User: The target is the glycine cleavage system H protein of Desulforamulus ferrireducens: MEVKMKKYSKEHQWIEVMGNRGRMGITKFASEQLGNIVYLELPTVGDQTTANEPMTIVESVKSSSDVYSPVSGEVVAVNEELGDAPELLNEDPEGKAWIAEILLDNPVELEDLMTEEEYFDFIK

The starting design is a 73-residue minibinder: SYEEELEILKEIFRELRKEYKAAKELRREHPGDKEIATRKLEILMAMAQIVDAMQNVYKELIRRENGGHHHHQ

This is the structural model for those sequences.
């Protein structure tokens, strides 16, 4: 049985890793700061990501925000549902509204990310 | 039916999303053009209205699945 590991970035992304792959998205905190989300630019399978660099954009009527990648790697899956149902990013940002699955190039990068407890203290 | 209404709303949203993506490109190409900026905002506001309508339909579908009068205790 593989153990899932969930980590958080200072840019308000989460990543849940199992083996050498991780699903990422925006945190509940980021979703609340944005307000009602109406548009997400979907990443493309095959895209290369770099830790702490923008990988896509999310938009509400109120504001637009870059979505940064928490890790370096290759996008191997994209949640196509978010194109038609961006409101999932408000309803279940850390579950159903995962944005991309990344094949990790450099797993040691996970050590630079926060645990849930550290992240909760960070956003206080 | 709610299912049919949801499918119509999704179809409308897909078309608005295409228009919005094109408007974003046009805005990038003409950053000072107020008419282009206004059109982009109009499309975004229409998308927000459709999202709100879809959320209302989802709420009614969930309510129907829970049965209404036989669901507790």
């Amino acid at each position: 049985m593989e153990v899932k590991m969930k980590k958080y970035s200072k840019e308000h992304q989460w990543i849940e890793v199992m083996g050498n792959r991780g699903r990422m998205g925006i945190t509940k905190f980021a979703s609340e700061q944005l307000g009602n989300i109406v548009y997400l630019e979907l990443p493309t399978v095959g895209d290369q990501t770099t830790a702490n660099e923008p990988m896509t954009i999310v938009e509400s009527v109120k504001s637009s925000s870059d979505v940064y990648s928490p890790v370096s790697g290759e996008v191997v899956a994209v949640n196509e549902e978010l194109g038609d149902a961006p409101e999932l990013l408000n309803e279940d940002p850390e579950g159903k509204a995962w944005i991309a699955e990344i094949l990790l190039d450099n797993p040691v990068e996970l050590e630079d990310l926060m645990t849930e407890e550290e992240y909760f203290d960070f956003i206080k | 039916s709610y299912e049919e209404e949801l499918e119509i709303l999704k179809e409308i949203f897909r078309e608005l999303r295409k228009e919005y993506k094109a408007a974003k490109e046009l805005r990038r190409e003409h950053p000072g053009d107020k008419e282009i900026a206004t059109r982009k905002l109009e499309i975004l506001m229409a998308m927000a209205q459709i999202v709100d309508a879809m959320q209302n339909v989802y709420k009614e579908l969930i309510r129907r699945e829970n049965g209404g009068h036989h669901h507790h205790q």

Where does it sit?

Expert: Its first two helices face a target site comprising strand residues Val38, Tyr39, Leu40, Glu59 and Ser60, helical Gly83, Asp84, Pro86, Glu87, Leu88 and Glu91, and loop residues Ile37, Glu41, Leu42, Val61 and Ala85. All structures and binding outcomes here are predictions from modeling, not measurements.

User: Each mutant is compared with the working design, the best so far. Swapped residues are the binder's, and their partners the target's. In helix 1, Lys10 has no steady partner; in helix 2, Met54 grazes Asp84 and Glu87. Lys10Arg + Met54Ile: gain, loss, or wash?

Expert: A large predicted gain, making this the working design. Arg10 hydrogen-bonds to Asp84's backbone, packs against Ala85 and forms a salt bridge with Glu87, while Ile54 only brushes Glu87. Arginine's broad, charged tip plausibly suits this acidic patch, though neither swap is tested alone.

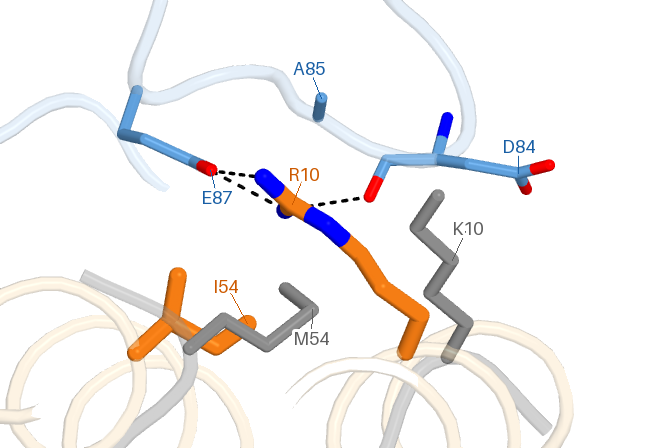
Lys10Arg + Met54Ile near target Asp84, Ala85 and Glu87, with old side chains gray, new ones orange and target residues blue. In every panel, a dashed line is a polar contact in that particular model; some don't hold up in repeat predictions, and the text doesn't count them.

User: Arg10 holds those contacts, and Arg14, a turn along, packs and pairs with Asp84. Is Arg10Leu + Arg14Gln likely to hurt the interaction?

Expert: Yes, the prediction is far worse. The mutant has no reliable placement, so its contacts are unknown. Removing two positive charges facing acidic residues is a likely cause.

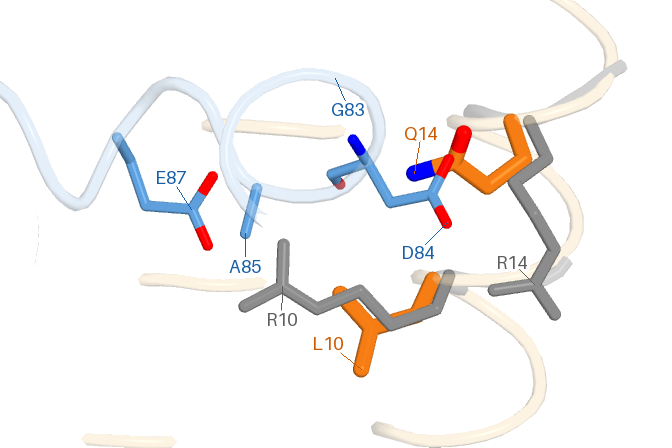
Arg10Leu + Arg14Gln laid onto the earlier pose, beside target Asp84, Ala85 and Glu87.

User: In helix 2, Gln55 skims Glu87 and Glu91, and Tyr58 skims Glu87. Does Gln55Phe + Tyr58Lys lose affinity?

Expert: No, it gains predicted affinity and becomes the working design. Lys58 bridges to both glutamates, while Phe55 finds no steady partner. Binder Met45, Val51 and Ile54 gain packing, though binder Arg17 loses a hydrogen bond to target Leu40. Charge matching probably helps, but the swaps aren't separated.

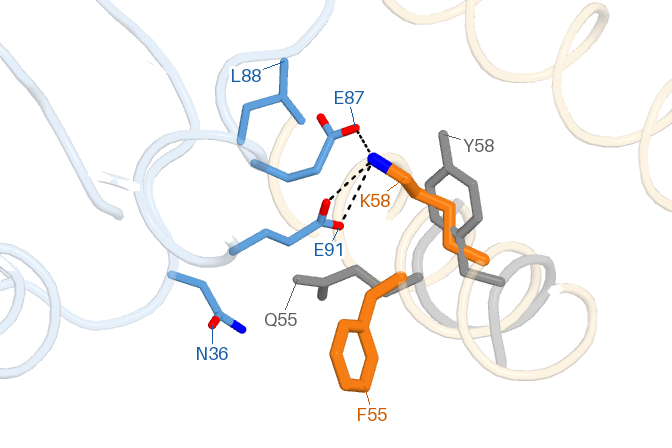
Gln55Phe + Tyr58Lys near target Glu87 and Glu91.

User: Arg17 in helix 1 packs against Tyr39 and Gly83, bonds to Gly83's backbone and pairs with Asp84. Ile54 rests on Glu87. Any binding benefit from Arg17Lys + Ile54Lys?

Expert: None; it's a predicted liability. Lys17 keeps all but the salt bridge. Lys54 takes up Asp84's backbone and Glu87, while binder Arg10 loses its contacts. The added lysine may compete with that arginine for the same partners.

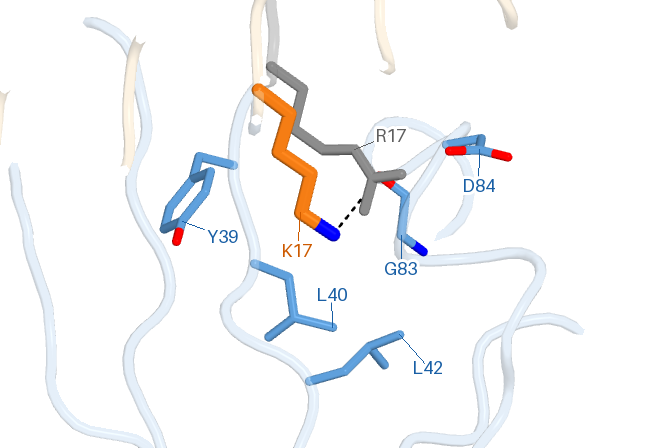
Arg17Lys near target Tyr39, Gly83 and Asp84.

User: Lys24 in helix 1 lies against Tyr39 and pairs with Glu59. Ala48 in helix 2 barely reaches Val38 and Val61. Is Lys24Arg + Ala48Lys a gain-of-affinity change?

Expert: No, it reduces predicted affinity. Arg24 adds a salt bridge to Glu41, and Lys48 packs against both valines, so the contacts alone don't explain it. Putting a charge against nonpolar side chains may cost more than it returns.

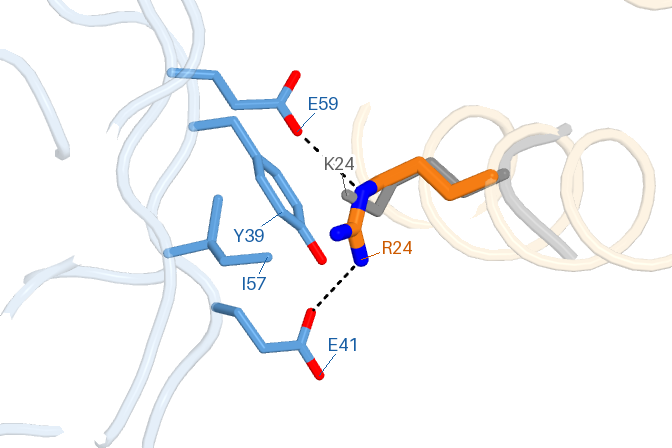
Lys24Arg near target Tyr39, Glu41 and Glu59.

User: Arg14 and Arg17 both pair with Asp84, and Arg17 also holds Tyr39 and Gly83. Tell me whether Arg14His + Arg17Leu affects binding.

Expert: It seems to: modeled binding weakens sharply. His14 hydrogen-bonds to Asp84, and Leu17 retains only Tyr39. Both salt bridges go, and leucine's side chain cannot donate a hydrogen bond to Gly83, which probably compounds the loss.

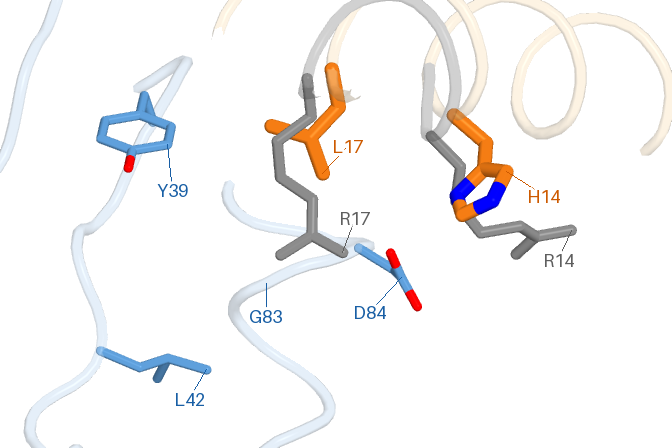
Arg14His + Arg17Leu near target Tyr39, Gly83 and Asp84.

User: Arg10 spans Asp84, Ala85 and Glu87, and Met45 in helix 2 leans on Val61. Quick check on Arg10Phe + Met45Gln: gain, loss, or wash?

Expert: A large predicted loss. Phe10 only grazes Asp84 and Glu87, and Gln45 has no lasting contact. Binder Lys24 picks up target Glu41, but that apparently can't offset losing both a charged anchor and a hydrophobic contact.

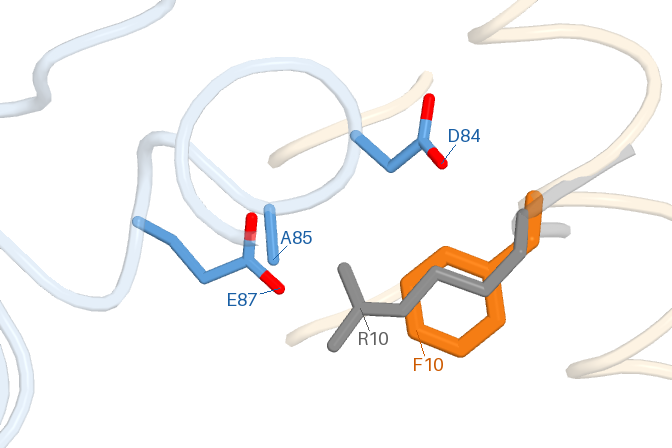
Arg10Phe near target Asp84, Ala85 and Glu87.

User: Given Arg17's hold on Tyr39, Gly83 and Asp84, is Arg17Gln alone likely to hurt?

Expert: Yes, it is predicted to hurt. Gln17 merely brushes Val38, Tyr39, Gly83 and Pro86, and binder Arg14, Lys21 and Leu44 lose packing too. This single swap suggests that arginine's reach and charge help seat its neighbors.

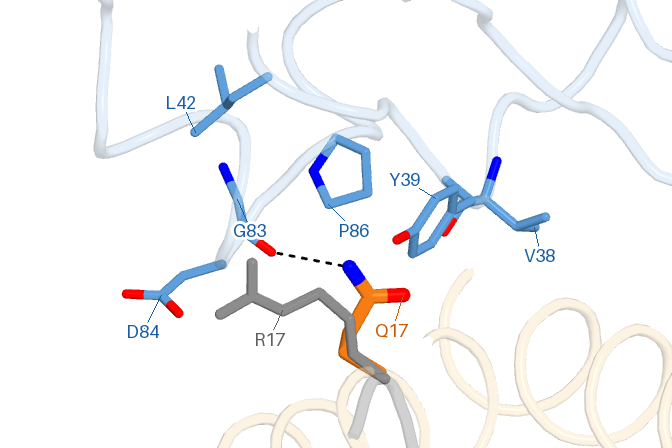
Arg17Gln near target Val38, Tyr39, Gly83 and Pro86.

User: Phe13 in helix 1 packs against Asp84 and Pro86. Does Phe13Tyr lose affinity?

Expert: No, predicted affinity rises, and this becomes the working design. Tyr13 keeps that packing and hydrogen-bonds to Val38's backbone. Binder Arg17 regains its bond to target Leu40's backbone, and binder Lys58 settles against target Glu87. The hydroxyl seems to add a polar anchor without disturbing the ring's fit.

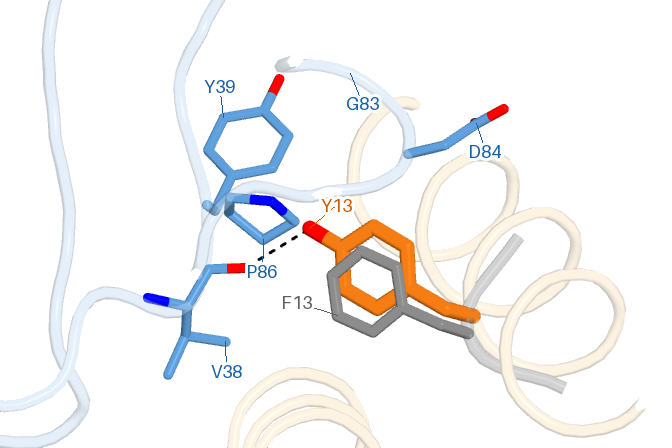
Phe13Tyr near target Val38, Asp84 and Pro86.

User: Tyr13 now touches Val38, Asp84 and Pro86. Tyr20, also in helix 1, packs against Tyr39 and Glu59 and hydrogen-bonds to the latter. Any benefit from Tyr13His + Tyr20Asn?

Expert: None; predicted binding falls. Both hydrogen bonds survive, but His13 stops packing against Asp84, and Asn20 against Glu59. Binder Lys21 and Lys40 gain salt bridges, yet these apparently don't replace the surface the larger rings covered.

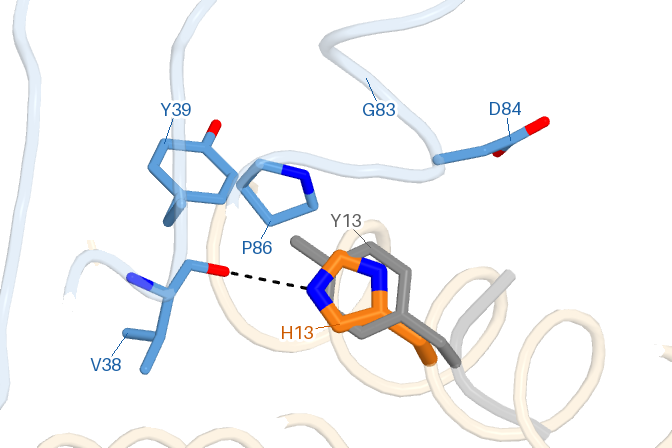
Tyr13His near target Val38, Asp84 and Pro86.

User: Arg10 pairs with Glu87 and bonds to Asp84's backbone, while Tyr13 bonds to Val38's. Does Arg10Tyr + Tyr13Phe improve affinity?

Expert: No, modeled affinity drops. Tyr10 packs against Ala85 and Glu87 and hydrogen-bonds to Glu87, but offers no charge. Phe13 loses the Val38 bond. Undoing the earlier gain could itself explain the drop, so Tyr10's share is uncertain.

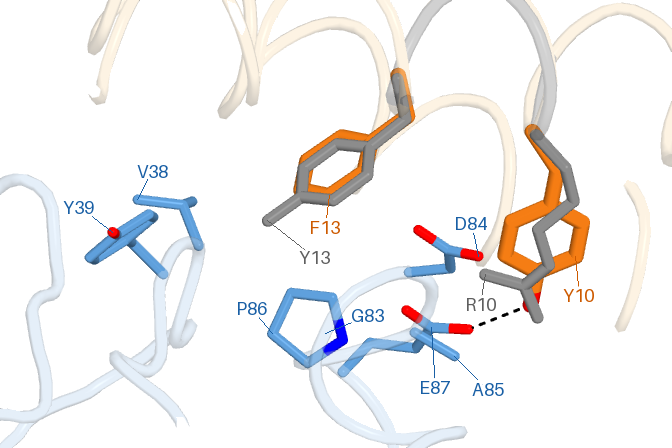
Arg10Tyr + Tyr13Phe near target Val38, Asp84, Ala85 and Glu87.

User: Leu44 in helix 2 sits against Val38. Tell me whether Leu44Pro affects binding.

Expert: It seems to: predicted binding is much weaker. Pro44 makes no steady contact. Proline also lacks the backbone NH that a helix relies on, so it may distort helix 2 as well as abandon the valine.

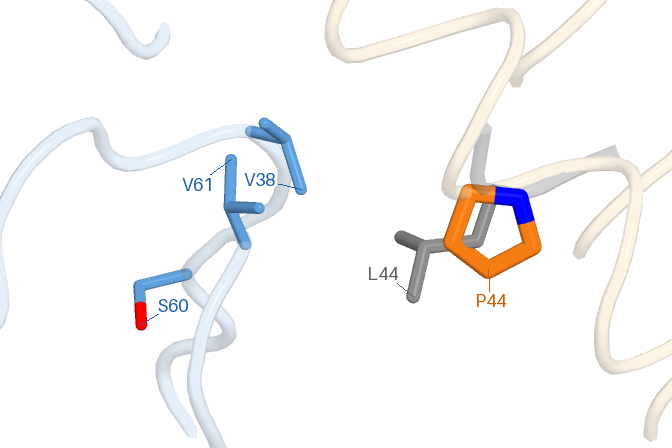
Leu44Pro near target Val38, Ser60 and Val61.

User: Back to Tyr13, with its Val38 bond and its packing against Asp84 and Pro86. Tyr13Leu: gain, loss, or wash?

Expert: A steep predicted loss. Leu13 keeps only Pro86, and binder Leu44 comes off target Val38. Hydrophobicity alone seems insufficient here; leucine has neither the flat ring nor the hydroxyl.

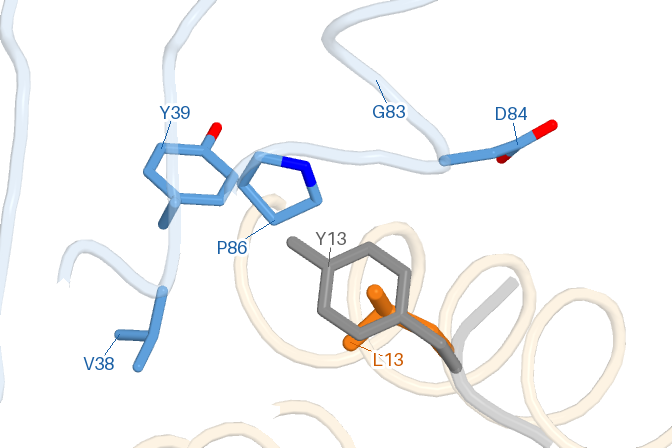
Tyr13Leu near target Val38, Asp84 and Pro86.

User: Tyr20 covers Tyr39 and Glu59, and Leu44 covers Val38. Is Tyr20His + Leu44Ile likely to hurt the interaction?

Expert: Yes, it likely does, by the prediction. His20 keeps Tyr39 and the Glu59 hydrogen bond but no longer packs against Glu59. Ile44 still meets Val38. Binder Arg17 trades its Leu40 bond and Gly83 packing for a salt bridge with target Asp84. The smaller ring or isoleucine's different branching could be responsible.

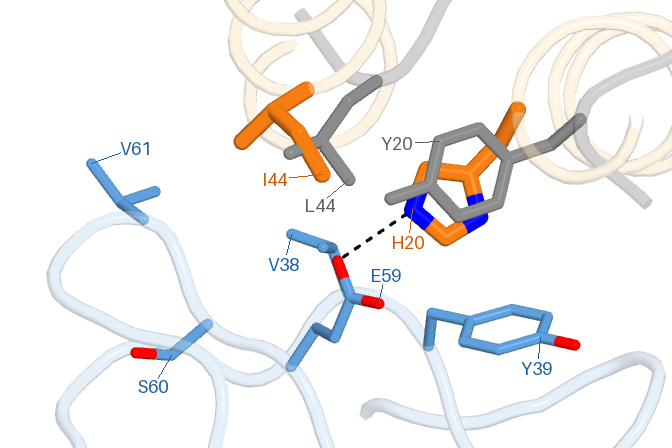
Tyr20His + Leu44Ile near target Val38, Tyr39 and Glu59.

User: Tyr13 bonds to Val38's backbone, and Arg17 to those of Leu40 and Gly83, both with packing alongside. Does Tyr13Ser + Arg17Gln lose affinity?

Expert: Yes, much predicted affinity is lost. Ser13 bonds to Asp84's backbone instead, while Gln17 takes over Val38's backbone and touches Pro86. Binder Arg10 loses target Asp84 and Ala85. The shorter side chains find partners but probably leave the interface poorly filled.

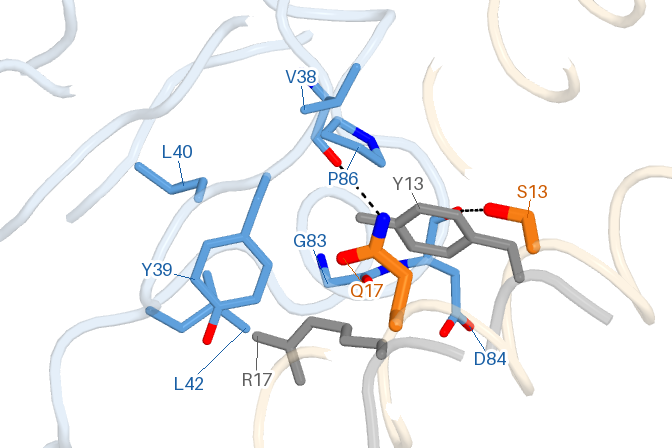
Tyr13Ser + Arg17Gln near target Val38, Gly83, Asp84 and Pro86.

User: Arg14 packs and pairs with Asp84. Any binding benefit from Arg14Gln alone?

Expert: No predicted benefit, no harm, so the working design stays. Gln14 packs against Asp84 and hydrogen-bonds to it, though binder Arg17 loses its bond to target Gly83. Charge at 14 looks dispensable, which points toward Arg10Leu in the earlier pairing, although the background has since changed.

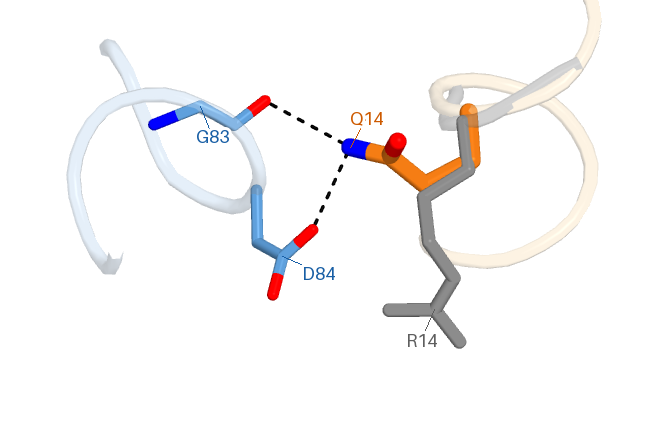
Arg14Gln near target Gly83 and Asp84.

User: Lys24 now pairs with Glu41 and Glu59, and Leu44 rests on Val38. Is Lys24Asp + Leu44Thr a gain-of-affinity change?

Expert: No, predicted affinity falls heavily. Asp24 has no steady partner, and Thr44 just skims Val38 and Glu59. The glutamates probably repel aspartate, while threonine offers the valine less nonpolar surface.

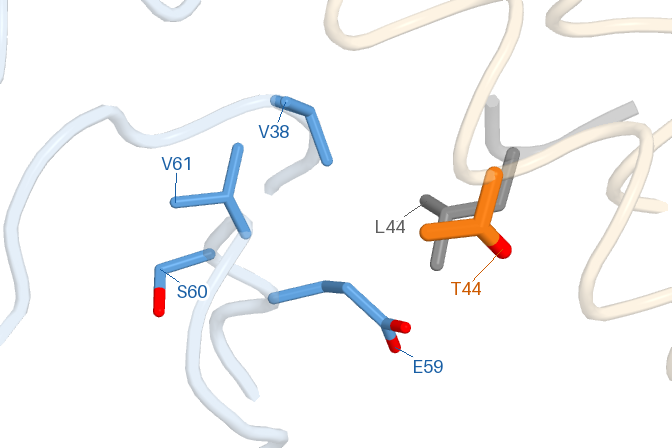
Leu44Thr near target Val38 and Glu59.

User: Tyr20 lies against Tyr39 and Glu59, while Ala48 hardly touches Val38 and Val61. Tell me whether Tyr20His + Ala48Phe affects binding.

Expert: It seems to: computed binding weakens greatly. His20 again loses packing against Glu59, and binder Arg17 loses its bond to target Leu40. Phe48 packs against Asn36, Val38 and Val61, yet the result is poor. As with lysine there, bulk may prop the surfaces apart, though neither swap at 48 is isolated.

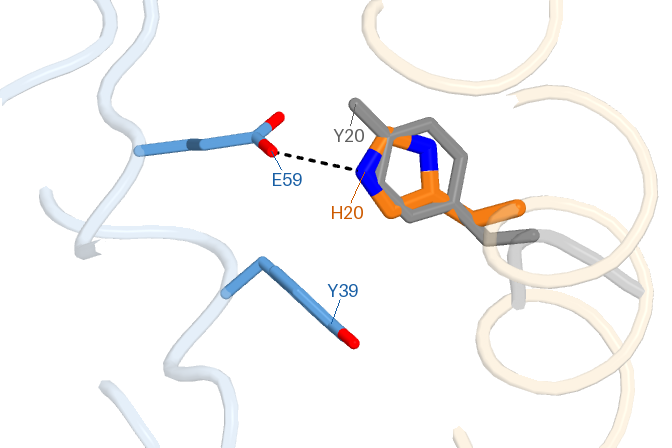
Tyr20His near target Tyr39 and Glu59.

User: Phe55 only brushes Glu91. Phe55Leu: gain, loss, or wash?

Expert: A predicted wash, so Phe55 stays. Leu55 packs against Glu87, while binder Lys58 stops doing so. Position 55 seems tolerant, which suggests Lys58 mattered more when Phe55 arrived with it.

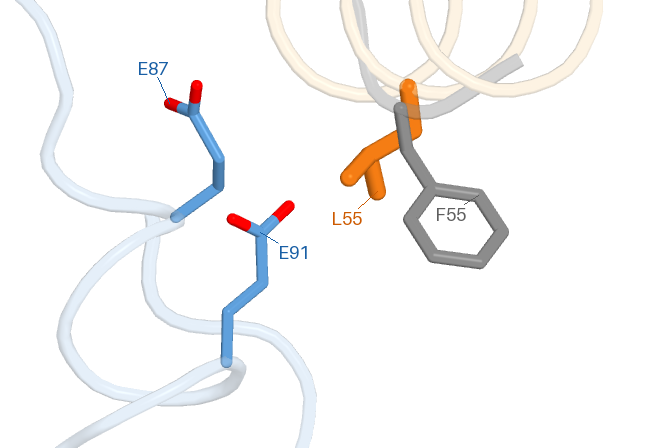
Phe55Leu near target Glu87 and Glu91.

User: Which design comes out best?

Expert: The working design carrying Lys10Arg + Phe13Tyr + Met54Ile + Gln55Phe + Tyr58Lys. It is predicted to bind far better than the start, with a confidently modeled interface: SYEEELEILREIYRELRKEYKAAKELRREHPGDKEIATRKLEILMAMAQIVDAIFNVKKELIRRENGGHHHHQ

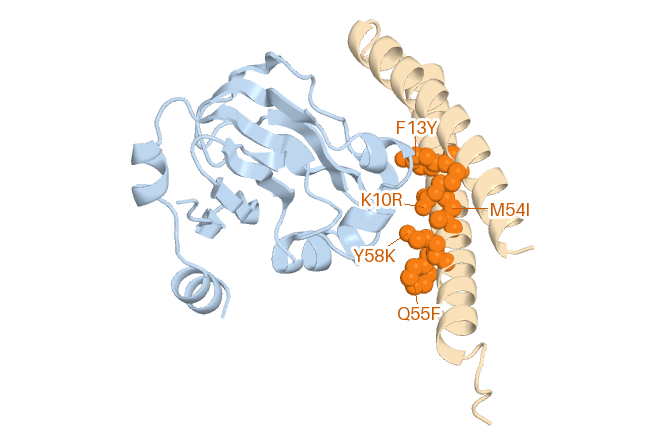
The final complex, target pale blue and binder pale orange, with side chains that differ from the start as orange spheres.

User: What does this target want from a binder?

Expert: The predictions favor positive charges facing its acidic residues, around a closely fitted aromatic and hydrophobic center. On the binder, that means Arg10 for target Glu87 and the Asp84 backbone, Lys58 for Glu87 and Glu91, and Lys24 for Glu41 and Glu59. Arg17 supplies the reach to bond to the target backbone at Leu40 and Gly83.

In the center, binder Tyr13 covers target Asp84 and Pro86 while bonding to Val38, and binder Tyr20 covers target Tyr39 and Glu59. Binder Leu44 and Met47 provide nonpolar packing against target Val38. Binder position 14 tolerates glutamine, and 55 leucine.

The clearest things to avoid are leucine at 13, glutamine at 17 and proline at 44. From paired swaps, and so less certainly, the predictions also disfavor uncharged residues at 10, smaller ones at 20, an acid at 24, bulk at 48 and a lysine at 54 that competes with Arg10. Extra contacts seem to help only when the existing fit survives them.